A binding site made of exposed β-strand and a glycine-rich loop poses a chemical problem. Much of what it offers is polar backbone, already well satisfied by water, and a binder must replace that water with equally good partners while accommodating the greasy and charged side chains nearby. The target here is a bacterial transcriptional regulator of the Crp/Fnr family, and the binder is a 124-residue nanobody. All structures and effects on binding come from computational prediction, and none has been measured.

Target sequence: MADSLETFDVQQFLSKAGVGKTIASFSKGSPIYAQGDTCDAVYYVQDGTIKLTVVSESGKQATIALLNPGDFAGEECMSTLQPFRSASATALTDCVLLRLTKIEMKRVVDAEVAMSGLFIAHLLARTNRIQADLIDQLFNSSEKRLARTLLLLANFGKEGVTETLVPDISQETLAAMIGCTRSRVNFFLNRFRKLGFIDYDERIRVNKSLLQVILHD

Starting nanobody: QVQLQESGGGLVQAGGSLRLSCAASGRTFSIYAMGWFRQAPGKEREFVAAVFRINGSTYYADSVKGRFTISRDNAKNTVFLQMNSLKPEDTAVYYCAGNTTNEFDTDGKGIDYWGKGTQVTVSS

The predicted pose of the binder on its target:
Amino acid sequence: MADSLETFDVQQFLSKAGVGKTIASFSKGSPIYAQGDTCDAVYYVQDGTIKLTVVSESGKQATIALLNPGDFAGEECMSTLQPFRSASATALTDCVLLRLTKIEMKRVVDAEVAMSGLFIAHLLARTNRIQADLIDQLFNSSEKRLARTLLLLANFGKEGVTETLVPDISQETLAAMIGCTRSRVNFFLNRFRKLGFIDYDERIRVNKSLLQVILHD
Amino acid sequence: QVQLQESGGGLVQAGGSLRLSCAASGRTFSIYAMGWFRQAPGKEREFVAAVFRINGSTYYADSVKGRFTISRDNAKNTVFLQMNSLKPEDTAVYYCAGNTTNEFDTDGKGIDYWGKGTQVTVSS
């Protein structure tokens, strides 16, 4: 079952099905489609990398995704409620794309189980990435503050001190010290433990690796 | 107005090689994609390969991947198809095709210019 999805050749399938037969080439830096454009097609990345960006009303720009060979771009076009591109797509490298009209894409997804499976897997991967990015945005400063507070409480880095134990204090107290909820503290402590940055015994033991949280963005 | 002229066809033994050429003349600055189709007796015309002027990227039909190479002569408006490890099923009339956009339809729809074709025969 899993192997059949890994061996599914989109190019071969589309050729056999007689759809998605438009090959489009874009040079590095070229626009593929713009935020706000009416959407009429989905792209499959055959070669190259696409960058998705959004621009706010104030003019701020953000990169929200990089799409590699095997990814779809512009799949929001498949929504009955989404008549416009939600982001701009730009070729980050030279790209070769397969273009499927909205009608063609719907037909092949409806008619072929392997294509439906591939598309659903793509959507799930995108959803998981978006959720991970959102969680990071919501908790990033709180995570770093907790890490710094734990290191400070353990006297890490003072005058040759080797003690790595945090005083016996509650998660409520840690939450108050860093300015977040106890549930958020619990979430980060569990994550640090899973990553090997801290250990739980009677007290929290801080490992040197916890510095990675502070030193990396 | 663009005219496409193929050359390099002929008879070759299985396992052999041939190099096809397609020279474009006329308003060649308007051609952004060039490629090859082929048609065997009693069969429909099928896509073989395409090359794009702007970035030199290429795209191949599955049946010829690894055996055929499409390329463009930087000094001329000429596209080549190097055909290696030829098989009897490669026997066909090969047609050069050109488009005025950065797109190339593999079903032959929307192809702006066609050559007259050159015969390739691969004997067993």
């Amino acid at each position: 079952m899993a192997d059949s999805l890994e061996t599914f050749d989109v190019q071969q399938f589309l050729s056999k099905a007689g759809v998605g037969k438009t090959i489009a080439s874009f040079s590095k830096g070229s626009p593929i489609y713009a935020q706000g454009d009416t959407c009429d097609a989905v792209y499959y990345v055959q070669d190259g990398t696409i960058k998705l960006t959004v621009v706010s009303e104030s003019g701020k720009q953000a990169t929200i995704a990089l799409l590699n060979p095997g990814d779809f771009a512009g799949e929001e076009c498949m929504s009955t409620l989404q008549p416009f591109r939600s982001a701009s797509a730009t070729a980050l490298t030279d790209c070769v794309l397969l273009r499927l009209t909205k009608i063609e894409m719907k037909r092949v997804v409806d008619a072929e189980v392997a294509m439906s499976g591939l598309f659903i897997a793509h959507l799930l991967a995108r959803t998981n990435r978006i959720q991970a990015d959102l969680i990071d945005q919501l908790f990033n400063s709180s995570e770093k503050r907790l890490a710094r507070t734990l290191l400070l409480l353990a006297n890490f880095g003072k005058e040759g001190v080797t003690e790595t134990l945090v005083p016996d204090i509650s998660q409520e107290t840690l939450a108050a010290m860093i300015g977040c909820t106890r549930s958020r503290v619990n979430f980060f402590l569990n994550r640090f433990r899973k990553l090997g940055f801290i250990d739980y015994d009677e007290r929290i033991r801080v490992n040197k690796s916890l510095l990675q949280v502070i030193l990396h963005d | 107005q663009v005219q496409l002229q193929e050359s390099g066809g002929g008879l070759v033994q299985a396992g052999g090689s041939l190099r096809l050429s397609c020279a474009a003349s006329g308003r060649t600055f308007s051609i952004y994609a060039m490629g090859w189709f082929r048609q065997a007796p009693g069969k429909e015309r099928e896509f073989v390969a395409a090359v794009f002027r702007i970035n030199g990227s290429t795209y191949y039909a599955d049946s010829v991947k690894g055996r055929f190479t499409i390329s463009r002569d930087n000094a001329k408006n000429t596209v080549f198809l190097q055909m290696n490890s030829l098989k009897p099923e490669d026997t066909a009339v090969y047609y050069c095709a050109g488009n005025t956009t950065n797109e190339f339809d593999t079903d032959g729809k929307g192809i702006d210019y066609w050559g007259k074709g050159t015969q390739v025969t691969v004997s067993s």

Numbering runs sequentially along each chain, not by an antibody scheme. At the outset, the nanobody's CDR3 pairs backbone to backbone with target K21, I23 and S25, while CDR2 lies against target I23, S25, Q46 and L98. Every swap is in the nanobody, and each mutant is made from and compared with the template, the best design up to that point.

The CDR3 swap T106D is predicted to boost binding greatly. Threonine hydrogen-bonds to the backbone of target K21 and rests against I23. Aspartate gives up the I23 contact, keeps the backbone bonds and adds a salt bridge to K21. A short carboxylate that can engage both the lysine's charge and its backbone probably explains the gain. This mutant becomes the template.

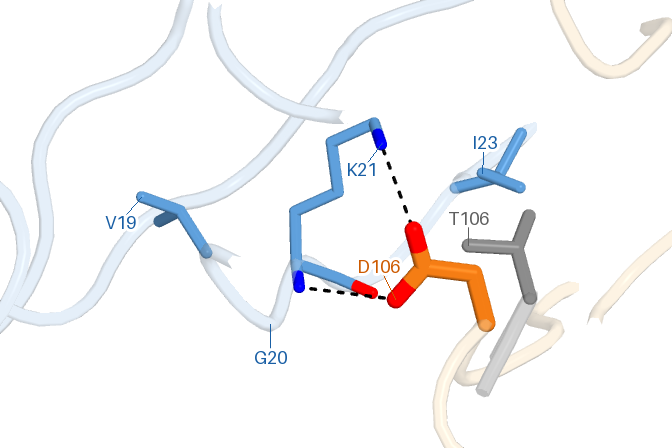
T106D beside target V19, G20, K21 and I23, with the old side chain gray, the new one orange and the target's residues blue. Throughout, dashed lines are the polar contacts of just the one model drawn; the discussion ignores those that don't recur across predictions.

With Y59V/D106R, predicted binding is far weaker, and the nanobody has no reliable placement. The CDR2 residue Y59 spans target Q11, K21, I23, Q46 and L98, a reach that valine lacks, while arginine brings a positive charge next to K21. Either could be responsible, and the template stands.

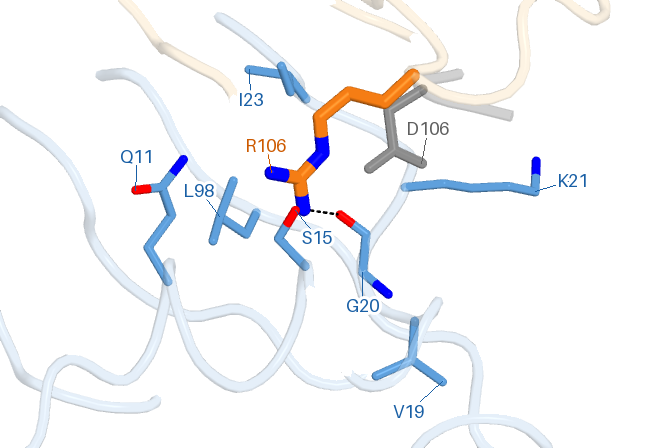
D106R with target Q11, S15, V19, G20, K21, I23 and L98.

F104I/D107L, both in CDR3, is predicted to stabilize the complex. Isoleucine preserves the main-chain bond that phenylalanine makes to target I23. D107 has no lasting contact, whereas leucine lies against target G18 and G20, whose lack of side chains leaves room for close approach. Nanobody D106 also gains a bond to the backbone of target V19, and framework D62 one to S15, although bonds to Q11 and T22 are lost. Better coverage of the loop is a plausible cause, but the swaps cannot be credited separately. Both are carried forward.

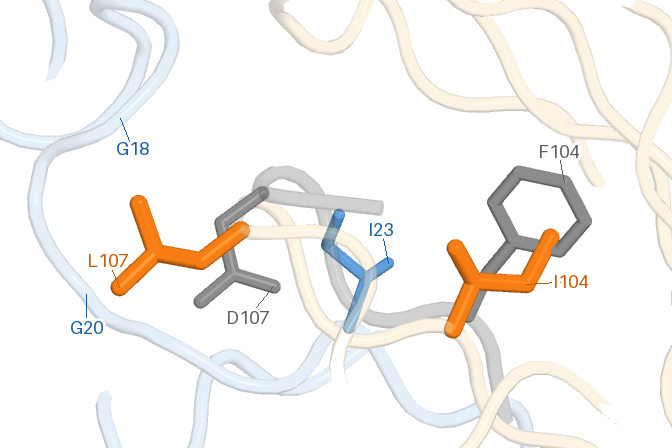
F104I and D107L with target G18, G20 and I23.

Y59F/D106Y/L107Q is predicted to diminish binding severely, leaving no dependable model of the complex. In the template, D106 bonds to the target backbone at every residue from G18 to K21, a network that a bulky, neutral tyrosine is unlikely to reproduce. The mutant also removes the hydroxyl at 59 and makes 107 polar, so the cause is uncertain. It is set aside.

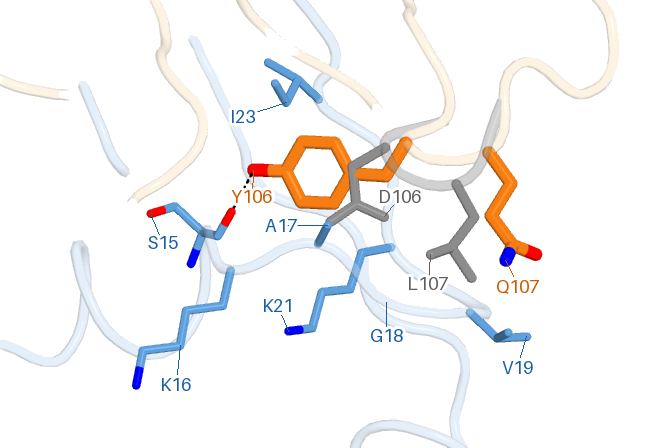
D106Y and L107Q with target S15, K16, A17, G18, V19, K21 and I23.

I54K/I104L leaves predicted binding about the same. In CDR2, isoleucine rests on target S27, which lysine only grazes. Leucine at 104 keeps the main-chain bond to target I23, suggesting that the exact shape of this hydrophobic side chain matters little. The template is retained.

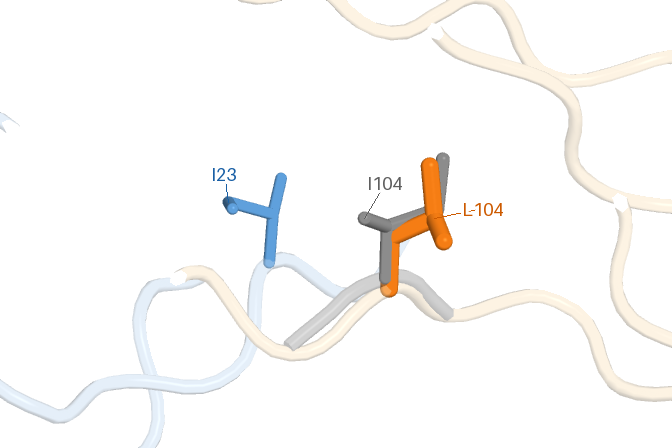
I104L beside target I23.

For N55Q/S57T/D105S, predicted binding is essentially unchanged. In CDR2, glutamine keeps asparagine's bond to target S25 and trades one with the F26 backbone for one with S27. Threonine preserves the serine's bond to S25 and adds contact with V96. Serine at 105, like aspartate, scarcely reaches target K21 and T22. Similar polar groups seem to do similar work here, and none of the swaps is kept.

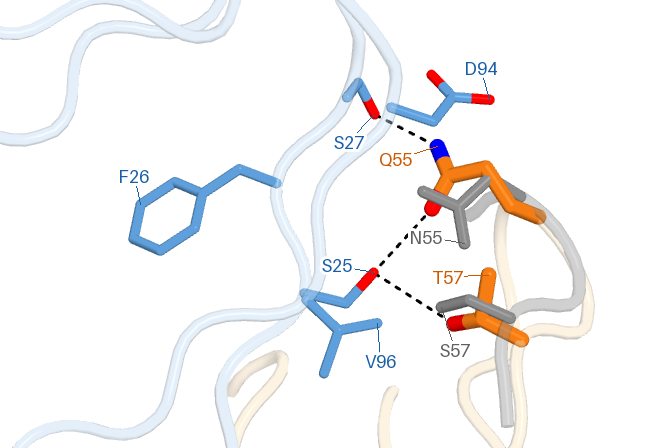
N55Q and S57T with target S25, F26, S27, D94 and V96.

I54K alone is predicted to make little difference. Packing against target S27 fades, and nanobody N55 and S57 lose bonds to target F26 and S25, respectively. These peripheral contacts apparently contribute little, and the template stays.

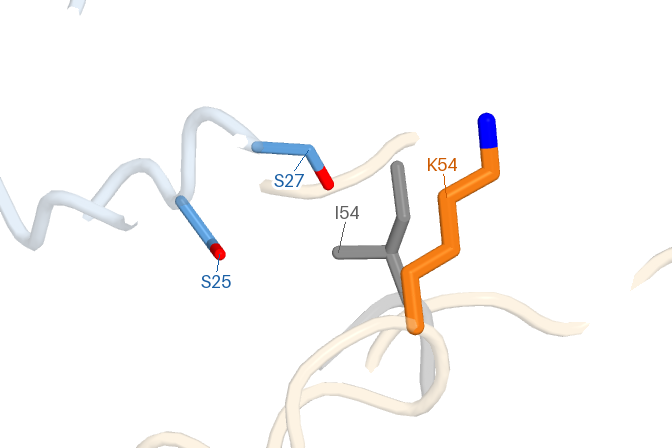
I54K with target S25 and S27.

S57D/D105V/D106Y is predicted to destabilize the complex sharply, and no trustworthy arrangement emerges. The template's S57 bonds to target S25, and D105 makes only glancing contact. Tyrosine again removes the carboxylate that holds the target's G18–K21 loop, making it the likeliest cause, though it is not isolated. The mutant is dropped.

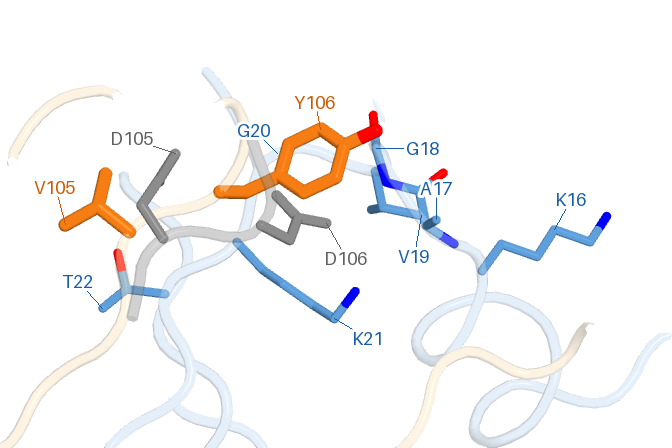
D106Y and D105V, overlaid on the template's pose, with target K16, A17, G18, V19, G20, K21 and T22.

Predicted binding is much weaker for I54S/D106L. Serine replaces packing on target S27 with a hydrogen bond. Leucine keeps the main-chain pairing with target K21 and touches K21 and I23, but loses the salt bridge and the other bonds to the loop backbone. Since position 54 tolerates lysine, the loss probably arises at 106, where a hydrocarbon of aspartate's approximate shape cannot supply its chemistry. The template is unchanged.

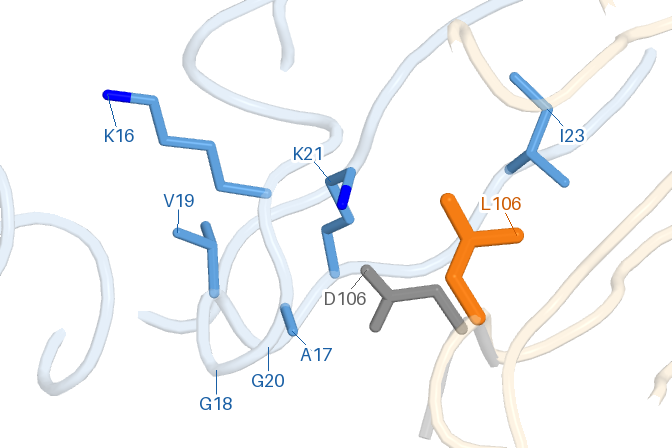
D106L with target K16, A17, G18, V19, G20, K21 and I23.

Y59M/I104V is predicted to diminish binding greatly, with no well-defined complex. Flexible methionine replaces the ring that covers target K21, I23, Q46 and L98, and valine shortens the residue paired with I23. Because 104 accommodates phenylalanine, isoleucine and leucine, suspicion falls on the lost ring, although valine may be too small. Neither swap is adopted.

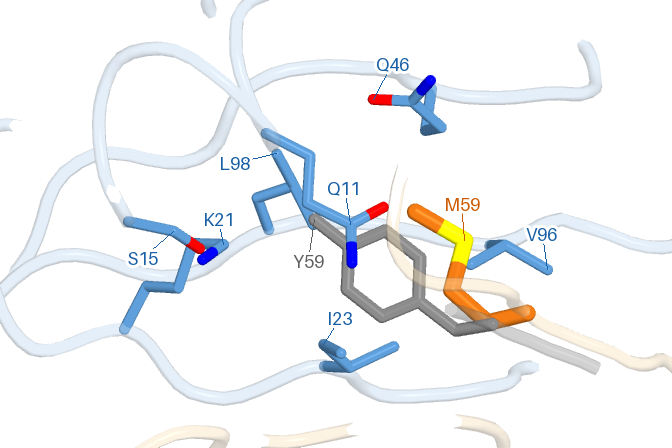
Y59M with target Q11, S15, K21, I23, Q46, V96 and L98.

I54K/N55T/D105N is predicted to boost binding. Lysine again only skims target S27. Threonine keeps the bond to S25 and the contact with D94, and rests on S27 instead of bonding to F26. Where D105 hardly meets the target, asparagine bonds to T22 and the K21 backbone, perhaps because its amide can donate hydrogen bonds as well as accept them. As I54K alone is neutral, the gain probably comes from one or both of the others. All three enter the template.

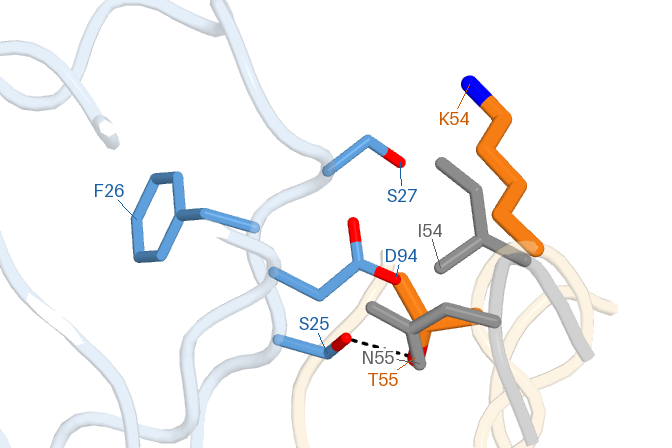
N55T and I54K with target S25, F26, S27 and D94.

With the CDR3 swaps T100E/N102A/N105R, predicted binding is far weaker and the nanobody's position becomes uncertain. T100 has no persistent target contact, and N102 pairs with target S25 through its main chain. Arginine replaces the compact amide bonded to target K21 and T22 with a long cation, which may fit poorly, though the new charge at 100 could also contribute. The template stands.

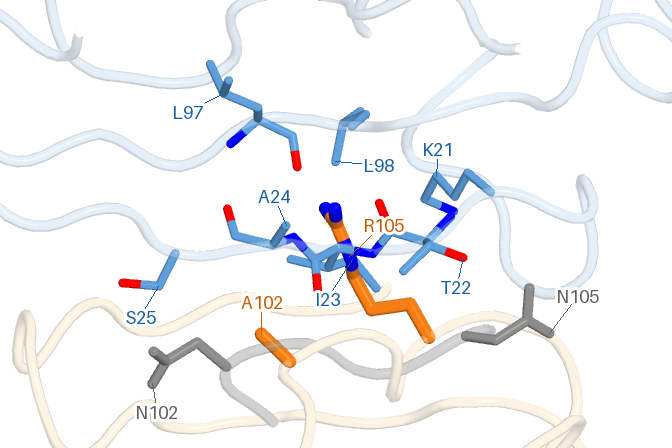
N102A and N105R, overlaid on the template's pose, with target K21, T22, I23, A24, S25, L97 and L98.

The single CDR3 swap E103I is predicted to destabilize the complex markedly. Glutamate lies across target T22 and A24 and forms a salt bridge with R99. Isoleucine keeps the packing but cannot pair with the arginine, and the framework loses its contact with target I23 and its backbone bond to S15. The charge pair therefore appears to be an anchor, and E103 is retained.

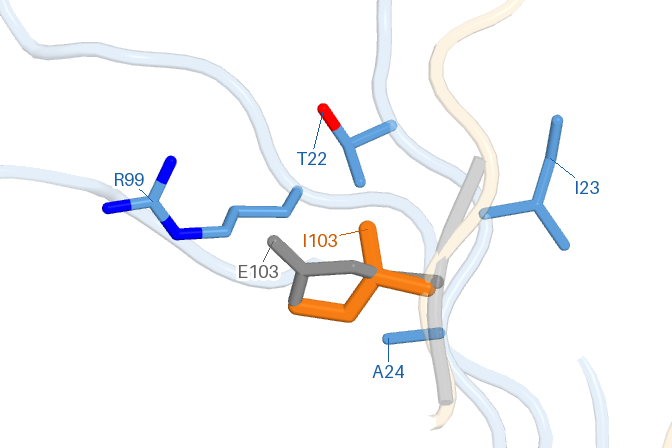
E103I with target T22, I23, A24 and R99.

I104K/D106E/L107I is predicted to diminish binding steeply, and no convincing complex forms. Lysine puts a charge at the position paired with target I23, and isoleucine reshapes the residue covering G18 and G20. Glutamate keeps the charge at 106, but its extra methylene may displace the carboxylate from the loop backbone. These effects cannot be separated, and the mutant is discarded.

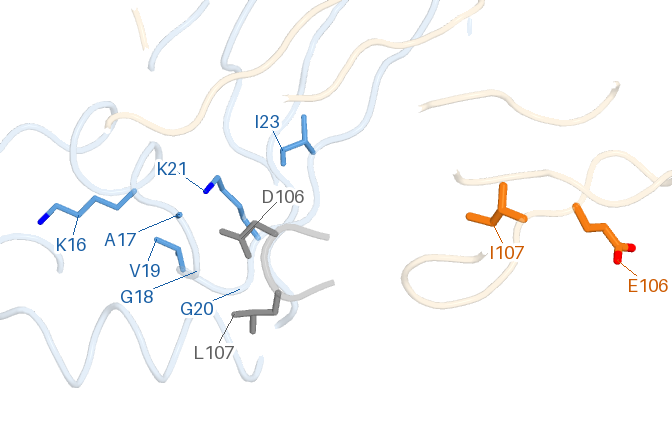
D106E and L107I, overlaid on the template's pose, with target K16, A17, G18, V19, G20, K21 and I23.

N102A by itself leaves predicted binding much as it is. Alanine makes the same main-chain bond to target S25 as asparagine, so the amide seems dispensable. This suggests that the loss in T100E/N102A/N105R stems from its other swaps. The template keeps N102.

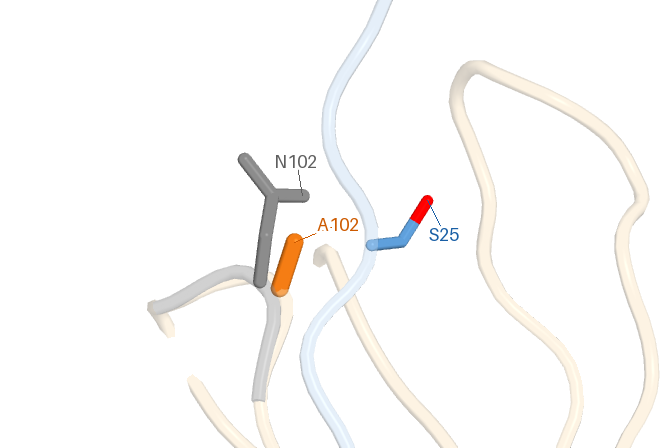
N102A beside target S25.

The reversion K54I is predicted to be about neutral. Both side chains now merely brush target S27, consistent with a position at the rim of the interface. K54 remains in the template.

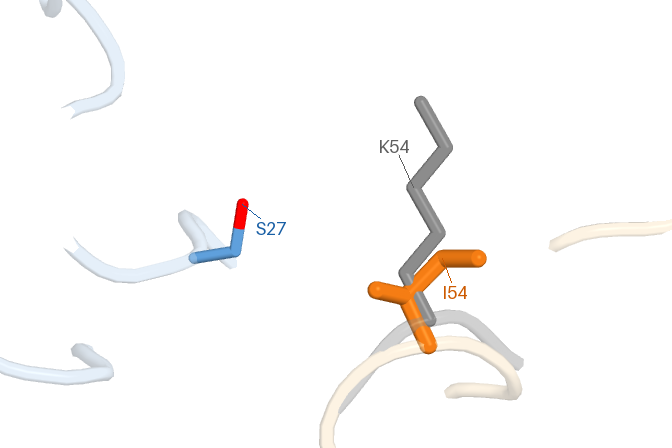
K54I beside target S27.

For Y59G/D106T, predicted binding is much weaker. Glycine abandons the tyrosine's contacts with target K21, I23, Q46 and L98. Threonine still bonds to the K21 backbone and touches I23, but loses the salt bridge and the bonds to G18, V19 and G20. This reverses the favorable T106D swap, so the cost of removing the ring cannot be judged separately. The template is kept.

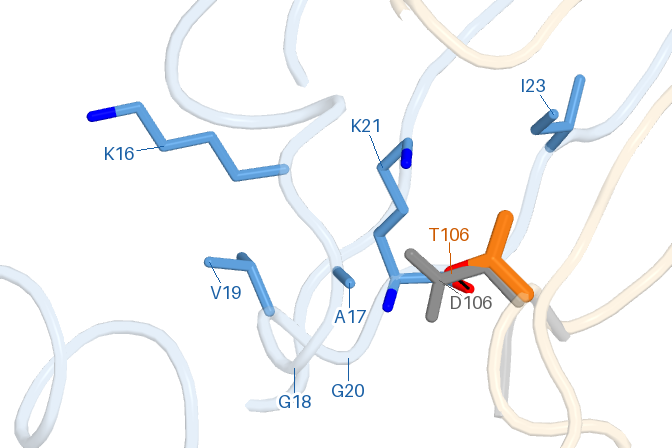
D106T with target K16, A17, G18, V19, G20, K21 and I23.

The best design overall is thus I54K/N55T/F104I/D105N/T106D/D107L. Its interface is modelled with confidence, and its predicted binding is far stronger than that of the starting nanobody.

Final nanobody: QVQLQESGGGLVQAGGSLRLSCAASGRTFSIYAMGWFRQAPGKEREFVAAVFRKTGSTYYADSVKGRFTISRDNAKNTVFLQMNSLKPEDTAVYYCAGNTTNEINDLGKGIDYWGKGTQVTVSS

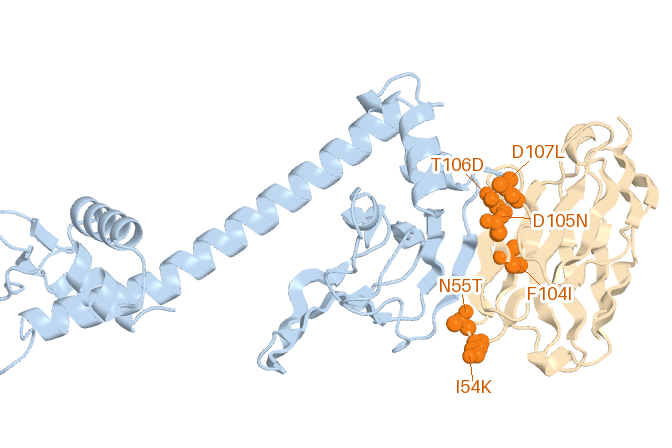
The whole final complex, with the target pale blue, the nanobody pale orange and the side chains that differ from the start as orange spheres.

The predictions favor a binder whose CDR3 pairs with the target strand at K21, I23 and S25 and is secured by two acids. Aspartate at nanobody position 106 engages target K21 and the backbone of the preceding loop, and glutamate at 103 meets target R99. These have the firmest support, each from a single swap. With less certainty, the predictions favor tyrosine at 59 over the patch around target I23 and L98, leucine at 107 against the glycines, an amide at 105 beside T22, a medium-sized hydrophobic residue at 104 and a hydrogen-bonding group at 55 facing S25. Positions 54 and 102 appear permissive. The main things to avoid are replacing either acid and, more tentatively, losing the tyrosine or introducing positive charge at 104 to 106, beside the target's own lysine.